# Mutating a minibinder against a copper-binding protein

The target is a copper-binding protein from Gammaproteobacteria.

Target sequence: MKKNFKIFSITLLVFLATFQAKAHHGYPQYNLGGEGMALHGKIVTYRISNPHSYMTLIVVDDAGEEEVWAIETTDTARGMRTKGFTPTTLQAGDEVTMMVAPALNGDRTAVFRSVELADGTILPASGQ

Starting binder: SEAEELIKEFKDYFDNIENIEDEEDAKDAEIQVENLFKRYASDPENKELIELLKIEFKERLKARLAYLKSQ

Structure prediction before any mutation:
């Protein structure tokens, strides 16, 4: 029984550590203080949702290789609508230029800042 | 397979129904999930699967909206 108590204690400690890694504010994994970066690519997915919306973008690098980028927004679904986004603002296959704040660790993930559509419209509009 | 890809994409929309906060959120989700189905509808082997997923989405969405009205 003493060996089982030590195993239980280690398991509980690991479990508590995972809880403490949960439910933090902000986006510390992203370079939010930097200039950001432009991604020139093709929309694969675009989902308006709560608490945040999501997009995936295929970017072709200088070697001709496809890179898949996973982008999240900081706005709720209502916030996206207020900024002028509709469920069809972006569609699979759309060529766009997207400004993002990339992950600090080099993963192809980023926080959404803005998008320029094919007609030259930039969303969100200035002041939003 | 194509059907597995459809189910994976659909699951994202389906699981997000619990986060719908109003009728406008629901309208957005319906438009986007219908666009998902249109992308897979060109293969007639997906037809029966799409019809089943439409039923599941509609029933779950109806339940969510009823819950929100009861708040």
């Amino acid at each position: 029984m003493k060996k089982n108590f030590k195993i239980f204690s280690i398991t509980l400690l690991v479990f508590l550590a995972t809880f403490q890694a949960k439910a933090h504010h902000g986006y510390p994994q992203y370079n939010l203080g930097g200039e950001g970066m432009a991604l020139h690519g093709k929309i694969v997915t675009y989902r308006i949702s709560n608490p945040h919306s999501y997009m995936t973008l295929i970017v072709v690098d200088d070697a001709g290789e496809e890179e898949v980028w996973a982008i999240e927004t900081t706005d709720t679904a209502r916030g996206m609508r207020t900024k002028g986004f509709t469920p069809t603002t972006l569609q699979a296959g759309d060529e766009v230029t997207m400004m993002v704040a990339p992950a600090l660790n080099g993963d192809r993930t980023a926080v959404f800042r803005s998008v320029e559509l094919a007609d030259g419209t930039i969303l969100p509009a200035s002041g939003q | 397979s194509e059907a597995e890809e459809l189910i994976k994409e659909f699951k994202d929309y389906f699981d997000n129904i619990e986060n719908i906060e109003d009728e406008e959120d629901a309208k957005d989700a319906e438009i986007q999930v219908e666009n998902l189905f249109k992308r897979y509808a060109s293969d007639p082997e997906n037809k029966e699967l799409i019809e089943l997923l439409k039923i599941e989405f509609k029933e779950r969405l109806k339940a969510r909206l009823a819950y929100l009205k009861s708040q």

Every structure here is a prediction, and the binding outcomes are computed from those structures rather than measured.

## Design 1: Asp28→Phe

The starting binder is our first parent sequence. Its Asp28, in helix 2, forms a salt bridge with target Arg81 and rests against target Pro87. Set against the parent, the Asp28→Phe variant is predicted to bind much more weakly.

No reliable binding pose emerges. Phenylalanine brings bulk and no charge, so the lost salt bridge is a likely cause. The mutation is dropped.

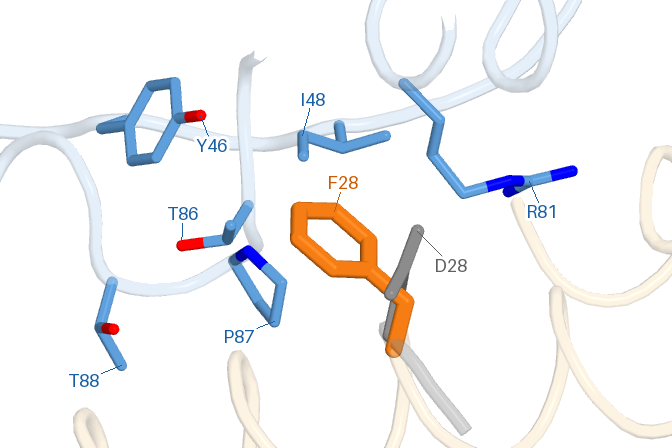
Asp28→Phe overlaid on the parent's pose, with the old side chain gray, the new one orange, and target residues, including Arg81 and Pro87, blue. The close-ups each come from a single predicted structure, whose polar contacts are dashed; a bond that most other predictions lack is treated as absent in the text.

## Design 2: Glu21→Arg

The binder is changed by Glu21→Arg, at a loop position that only grazes target Asn50. What follows is a large loss of predicted binding.

The variant cannot be placed with confidence. Perhaps reversing a charge weakens the acidic stretch of the binder that faces target Arg81. Glu21 stays.

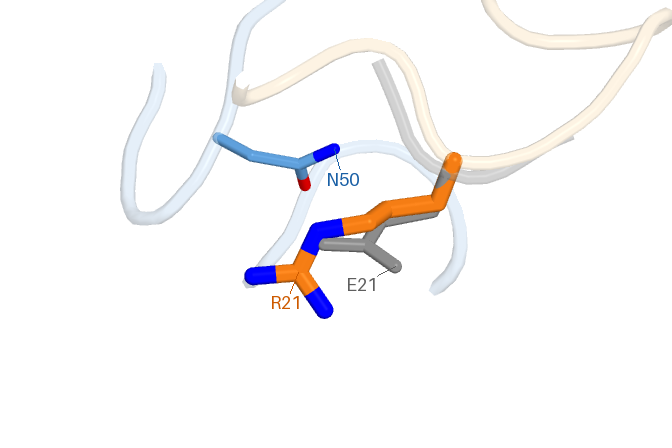
Glu21→Arg overlaid on the parent's pose, beside target Asn50.

## Design 3: Tyr13→Trp and Arg39→Tyr

Binder Tyr13, in helix 1, lies against target Arg47, while binder Arg39, in helix 2, just reaches target Ala92. According to the prediction, the double mutant binds far worse than the parent sequence.

Trp13 still meets Arg47, but Tyr39 has no lasting contact. The pose shifts: binder Asp12 gains a salt bridge to Arg47, and binder Gln32 loses its hydrogen bonds to the backbone of target Tyr46 and Pro87. Those losses may explain the result, though neither mutation can be singled out. Both are discarded.

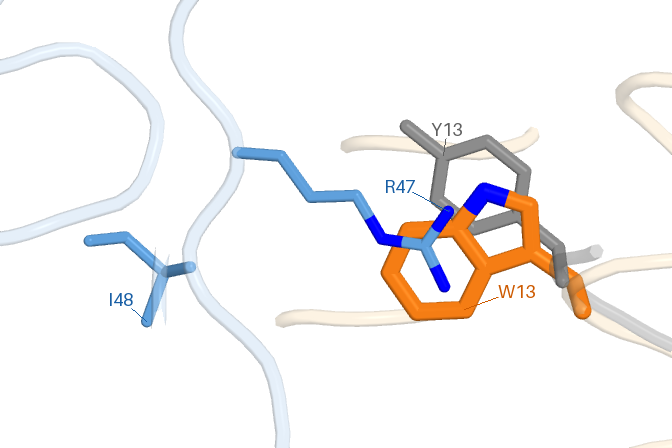
Tyr13→Trp in the variant's pose, with target Arg47 and Ile48.

## Design 4: Asp25→Thr

In binder helix 2, Asp25 hydrogen-bonds to target Asn50 and pairs with the charge of target Arg81. The Asp25→Thr variant is predicted to associate far less readily than the parent.

Thr25 instead leans on target Ala77 in a shifted pose, and Arg81 trades its salt bridge with binder Asp22 for one with binder Glu24. A neutral threonine probably cannot do aspartate's two jobs, and Asp25 remains.

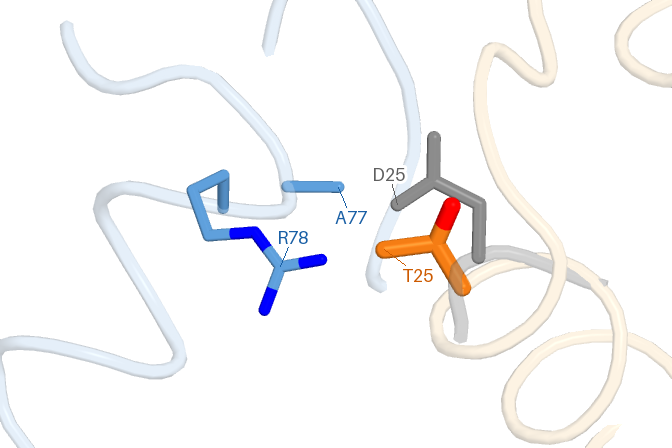
Asp25→Thr in the variant's pose, with target Ala77 and Arg78.

## Design 5: Gln32→Ser

Gln32, in binder helix 2, hydrogen-bonds to the target backbone at Tyr46, Ile48 and Pro87, and nestles against target Arg47, Ile48 and Pro87. Carrying Gln32→Ser, the binder is expected to attach less firmly.

Ser32 keeps only the Ile48 bond and the Arg47 contact, probably because it is too short to span the site. The pose shifts, bringing binder Ile7 and Lys11 against target Phe15, and binder Phe10 against target Leu16. These additions apparently fail to compensate, and the parent stands.

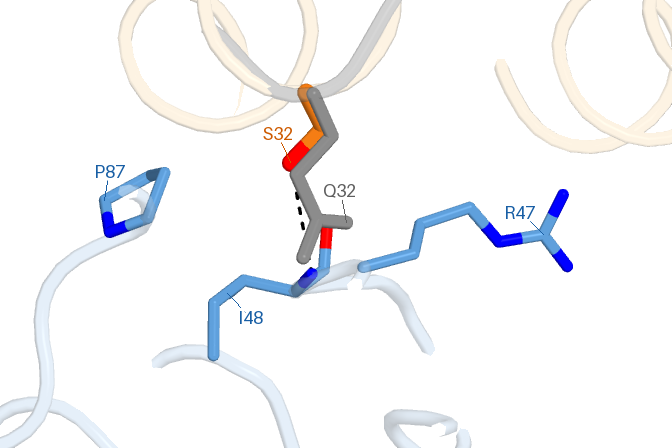
Gln32→Ser in the variant's pose, with target Arg47, Ile48 and Pro87.

## Design 6: Glu24→Asp and Asp25→Gln

These neighbors in binder helix 2 both meet target Arg81, Glu24 by packing and Asp25 through a salt bridge. Asp25 also bonds to target Asn50. Next to the parent sequence, the variant's computed binding is much weaker.

Its pose is uncertain. Losing the charge at position 25 would fit the threonine result, but shortening residue 24 could matter too. Neither mutation is kept.

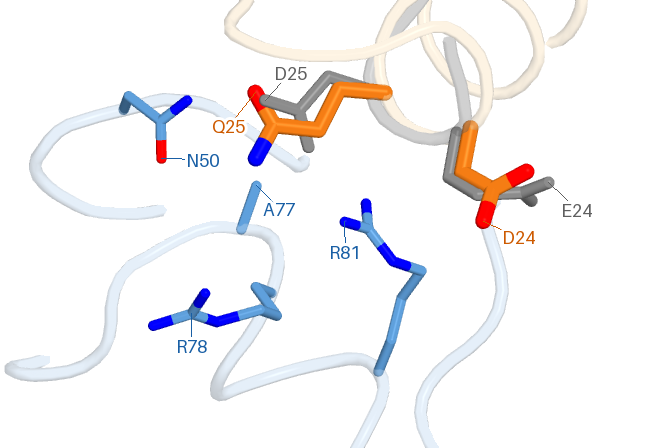
Glu24→Asp and Asp25→Gln overlaid on the parent's pose, with target Asn50, Arg78 and Arg81.

## Design 7: Asp12→Asn

Asp12→Asn removes a charge from a helix 1 residue that only brushes target Arg47. The predicted consequence is better binding.

Asn12 now settles against Arg47, suggesting that a neutral amide suits this spot despite arginine's positive charge. Binder Ile7 and Lys11 also meet target Phe15, and binder Phe10 meets target Leu16, although those contacts appear with Gln32→Ser too and so guarantee nothing. This design becomes the parent sequence.

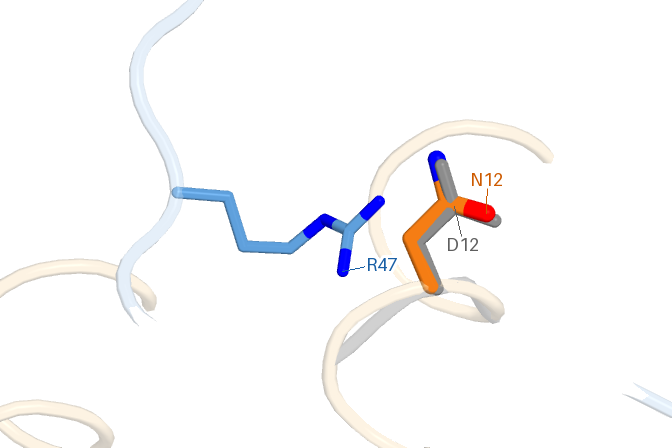
Asp12→Asn in the variant's pose, beside target Arg47.

## Design 8: Asn12→Gln and Ile20→Gln

Binder Asn12 sits against target Arg47, and Ile20, in the binder's loop, skims target Asn50. According to the prediction, the variant with glutamine at both positions binds better than the parent.

Gln12 keeps the packing and adds a hydrogen bond to Arg47, while Gln20 remains marginal. Two contacts disappear: binder Phe14 against target Leu16, and binder Asn19's bond to the Asn50 backbone. The longer reach at position 12 is a plausible benefit, but the mutations are not tested separately. Both enter the parent sequence.

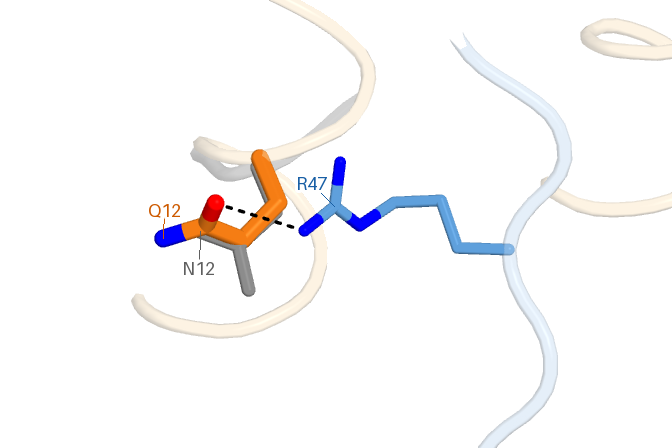
Asn12→Gln beside target Arg47.

## Design 9: Asp22→Leu

In the current parent, loop residue Asp22 forms salt bridges with target Arg78 and Arg81. The Asp22→Leu variant is modelled as associating far less readily.

Leu22 hardly reaches either arginine. A hydrocarbon side chain cannot pair with their charges, which likely accounts for the drop. Asp22 is retained.

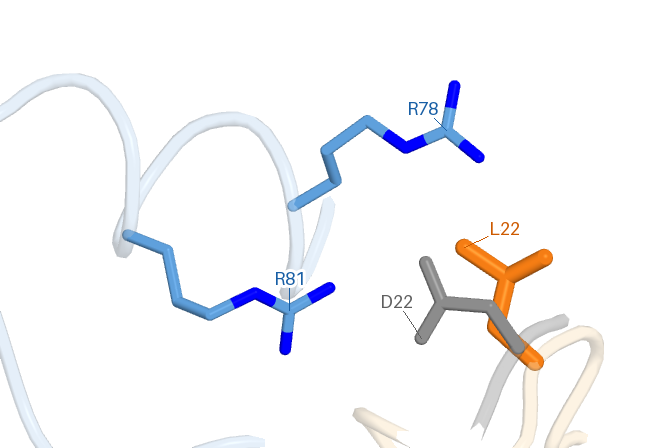
Asp22→Leu with target Arg78 and Arg81.

## Design 10: Asp28→Glu and Ile31→Val

Binder Asp28 and Ile31 both press on target Pro87 from helix 2, and Asp28 also pairs with target Arg81. With these two mutations, the binder is expected to hold on far less firmly.

The prediction gives no dependable pose. Since charge is preserved, fit may be the problem, whether from the longer acid, the smaller hydrophobic group or both. The parent is unchanged.

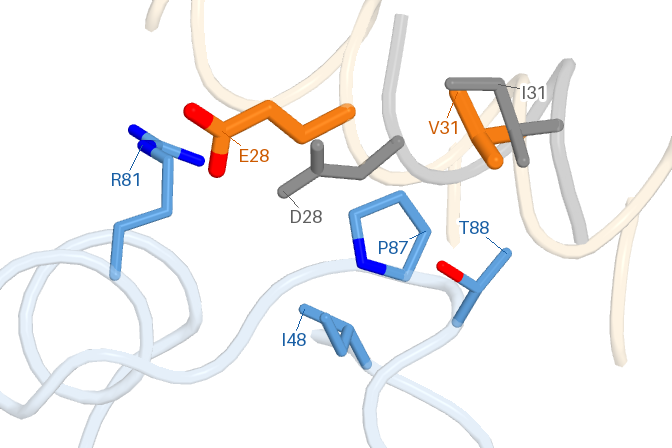
Asp28→Glu and Ile31→Val overlaid on the parent's pose, with target Arg81 and Pro87.

## Design 11: Tyr13→Phe and Gln32→Arg

Binder Tyr13 contacts target Arg47, and binder Gln32 bonds to the target backbone at Tyr46, Ile48 and Pro87. How does the double mutant compare with the parent? It is predicted to bind much more weakly.

Its placement is unresolved. Arginine may disrupt the backbone bonds and repel Arg47, though tyrosine's missing hydroxyl could contribute. Both mutations are set aside.

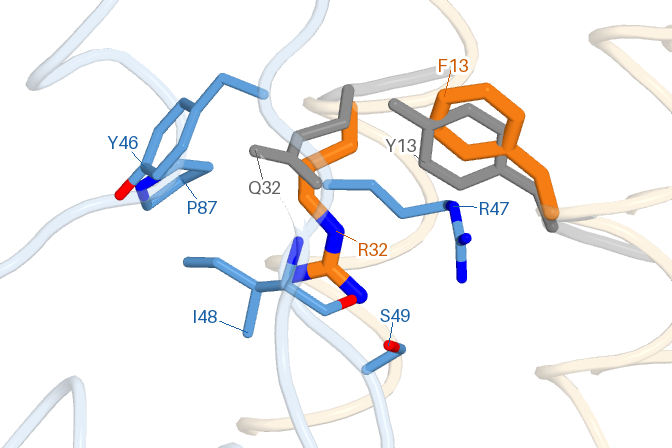
Tyr13→Phe and Gln32→Arg overlaid on the parent's pose, with target Tyr46, Arg47, Ile48 and Pro87.

## Design 12: Asp28→Pro

Here proline replaces the binder aspartate that touches target Arg81 and Pro87. What follows is a severe impairment of computed binding.

No trustworthy pose results. Like phenylalanine, proline cannot form the salt bridge, and it may also distort helix 2 because it lacks a backbone amide hydrogen. Asp28 stays.

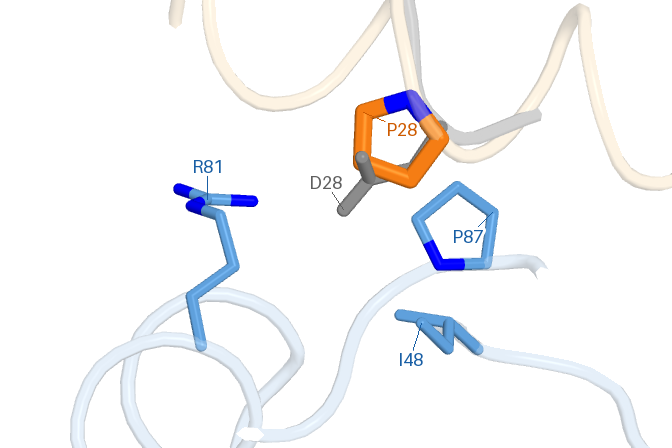
Asp28→Pro overlaid on the parent's pose, with target Ile48, Arg81 and Pro87.

## Design 13: Glu24→Asn

Glu24, near the start of binder helix 2, lies alongside target Arg81. The prediction has the Glu24→Asn variant binding far worse than the parent sequence.

The binder adopts a different pose, where Asn24 has no consistent target contact. Glutamate's length or charge may help orient the binder, even without a salt bridge of its own. The mutation is dropped.

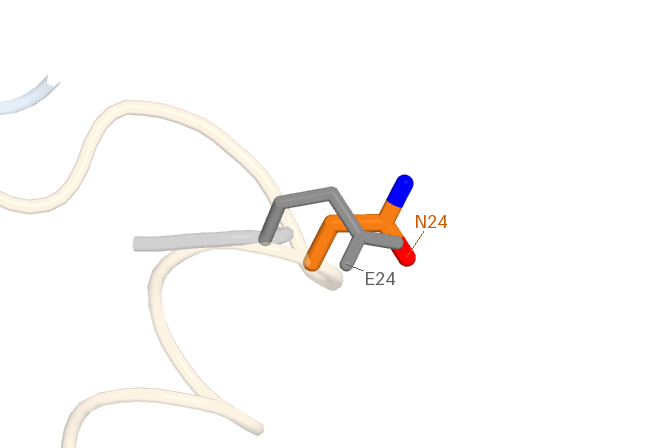
Glu24→Asn in the variant's pose, with no target residue near enough to draw.

## Design 14: Glu24→Pro

The same binder glutamate, resting on target Arg81, now becomes proline. This variant is predicted to associate much less readily than the parent.

Again the pose is different and residue 24 has no stable partner. Two unlike replacements behaving alike suggest that losing glutamate is what matters, and the parent keeps it.

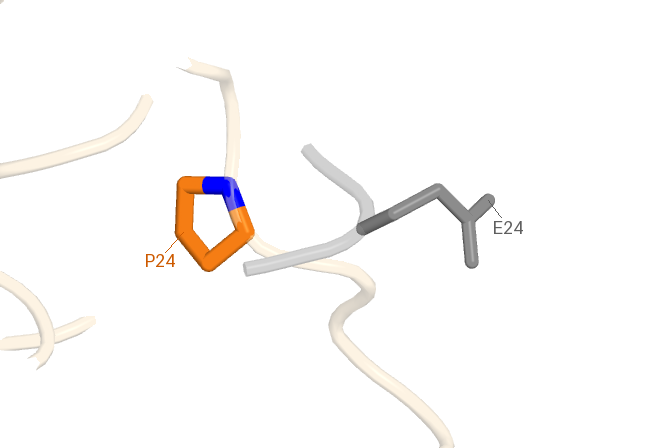
Glu24→Pro in the variant's pose, with no target residue in drawing range.

## Design 15: Asn35→Asp

Asn35, farther along binder helix 2, makes only glancing contact with target Thr88 and Gln91. Carrying Asn35→Asp, the binder is expected to attach about as firmly as before.

Asp35 meets the same residues just as lightly, so the position is probably too peripheral for the new charge to matter. The parent keeps Asn35.

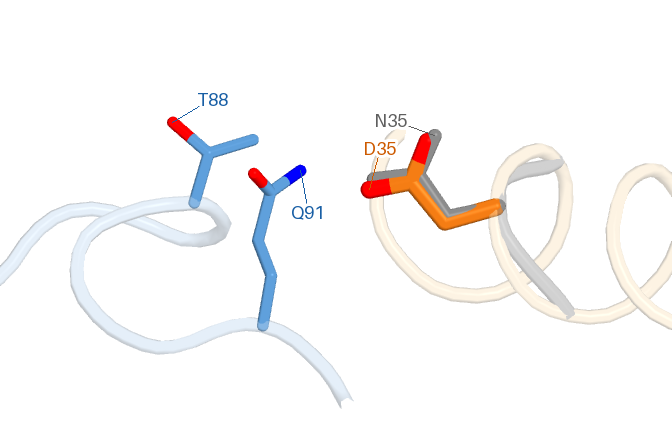
Asn35→Asp in the variant's pose, with target Thr88 and Gln91.

## Design 16: Tyr13→Met and Asn19→Gly

In binder helix 1, Tyr13 leans on target Arg47, while Asn19 lies against target Asn50 and hydrogen-bonds to it through its own backbone. Compared with the parent, the variant's modelled binding is much weaker.

There is no clear pose to inspect. Methionine gives up the aromatic ring, and glycine removes a side chain and may loosen the helix. Either could be responsible, and neither is kept.

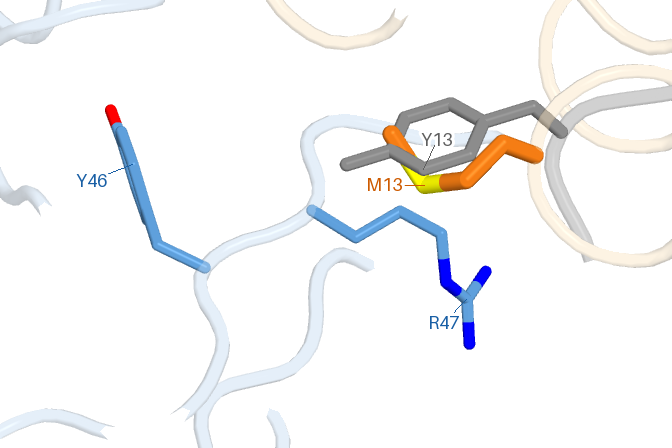
Tyr13→Met overlaid on the parent's pose, with target Tyr46 and Arg47.

## Design 17: Asp28→Arg and Gln32→Met

The binder is changed at Asp28, a charge partner of target Arg81, and at Gln32, which bonds to the target backbone. The result is a steep fall in predicted binding.

No convincing pose appears. Arg28 would likely repel Arg81, and methionine lacks glutamine's hydrogen-bonding amide, but their effects cannot be separated. The parent stands.

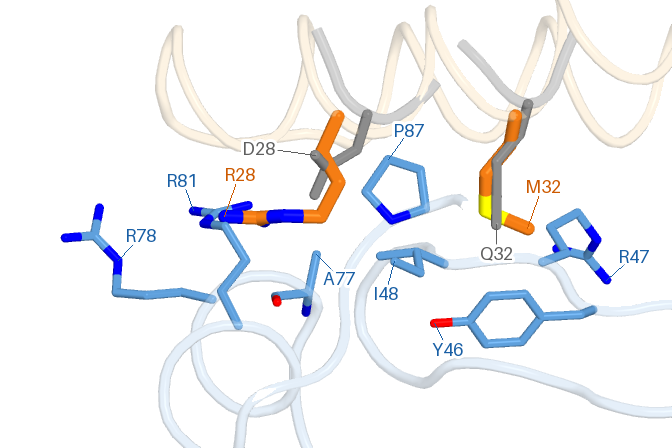
Asp28→Arg and Gln32→Met overlaid on the parent's pose, with target Tyr46, Ile48, Arg81 and Pro87.

## Design 18: Glu21→Tyr and Ile31→Glu

Glu21, in the binder's loop, lightly touches target Asn50 and Arg78, while binder Ile31 sits against target Pro87. According to the prediction, this variant binds far worse than the parent sequence.

The pose is again uncertain. A charged group probably suits Pro87's nonpolar ring poorly, though losing Glu21 may also hurt, as Glu21→Arg suggests. Both mutations are discarded.

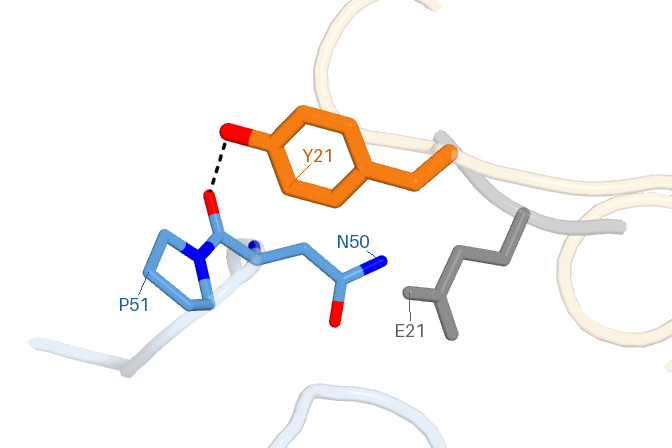
Glu21→Tyr with target Asn50 and Pro51.

## What this target wants from a binder

Design 8 is the best overall. It differs from the start by Asp12→Gln and Ile20→Gln, has a confidently modelled interface, and is predicted to bind far better.

Final binder: SEAEELIKEFKQYFDNIENQEDEEDAKDAEIQVENLFKRYASDPENKELIELLKIEFKERLKARLAYLKSQ

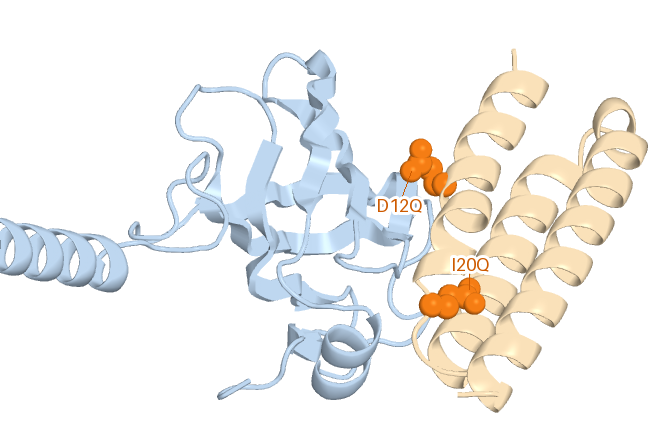
The final complex, with the target pale blue, the binder pale orange, and the Asp12→Gln and Ile20→Gln side chains as orange spheres.

The predictions favor an acidic cluster of binder Asp22, Glu24, Asp25 and Asp28 around target Arg81, with Asp22 also reaching target Arg78. Beside it, they favor glutamine at binder position 32, long enough to bond to the target backbone at Tyr46, Ile48 and Pro87.

Facing target Arg47, a neutral amide is preferred to aspartate at binder position 12. The modelled interface also uses the binder's aromatic Tyr13 against Arg47, its polar Asn16 and Asn19 along target Ser49 and Asn50, and its hydrophobic Ile31 against Pro87, although no single mutation tests these four.

The predictions argue against removing or reversing charges in the acidic cluster or at neighboring Glu21, putting proline at binder position 24 or 28, and replacing Gln32. Even conservative swaps facing Pro87 deserve caution, since this target seems to care about side-chain length as well as charge.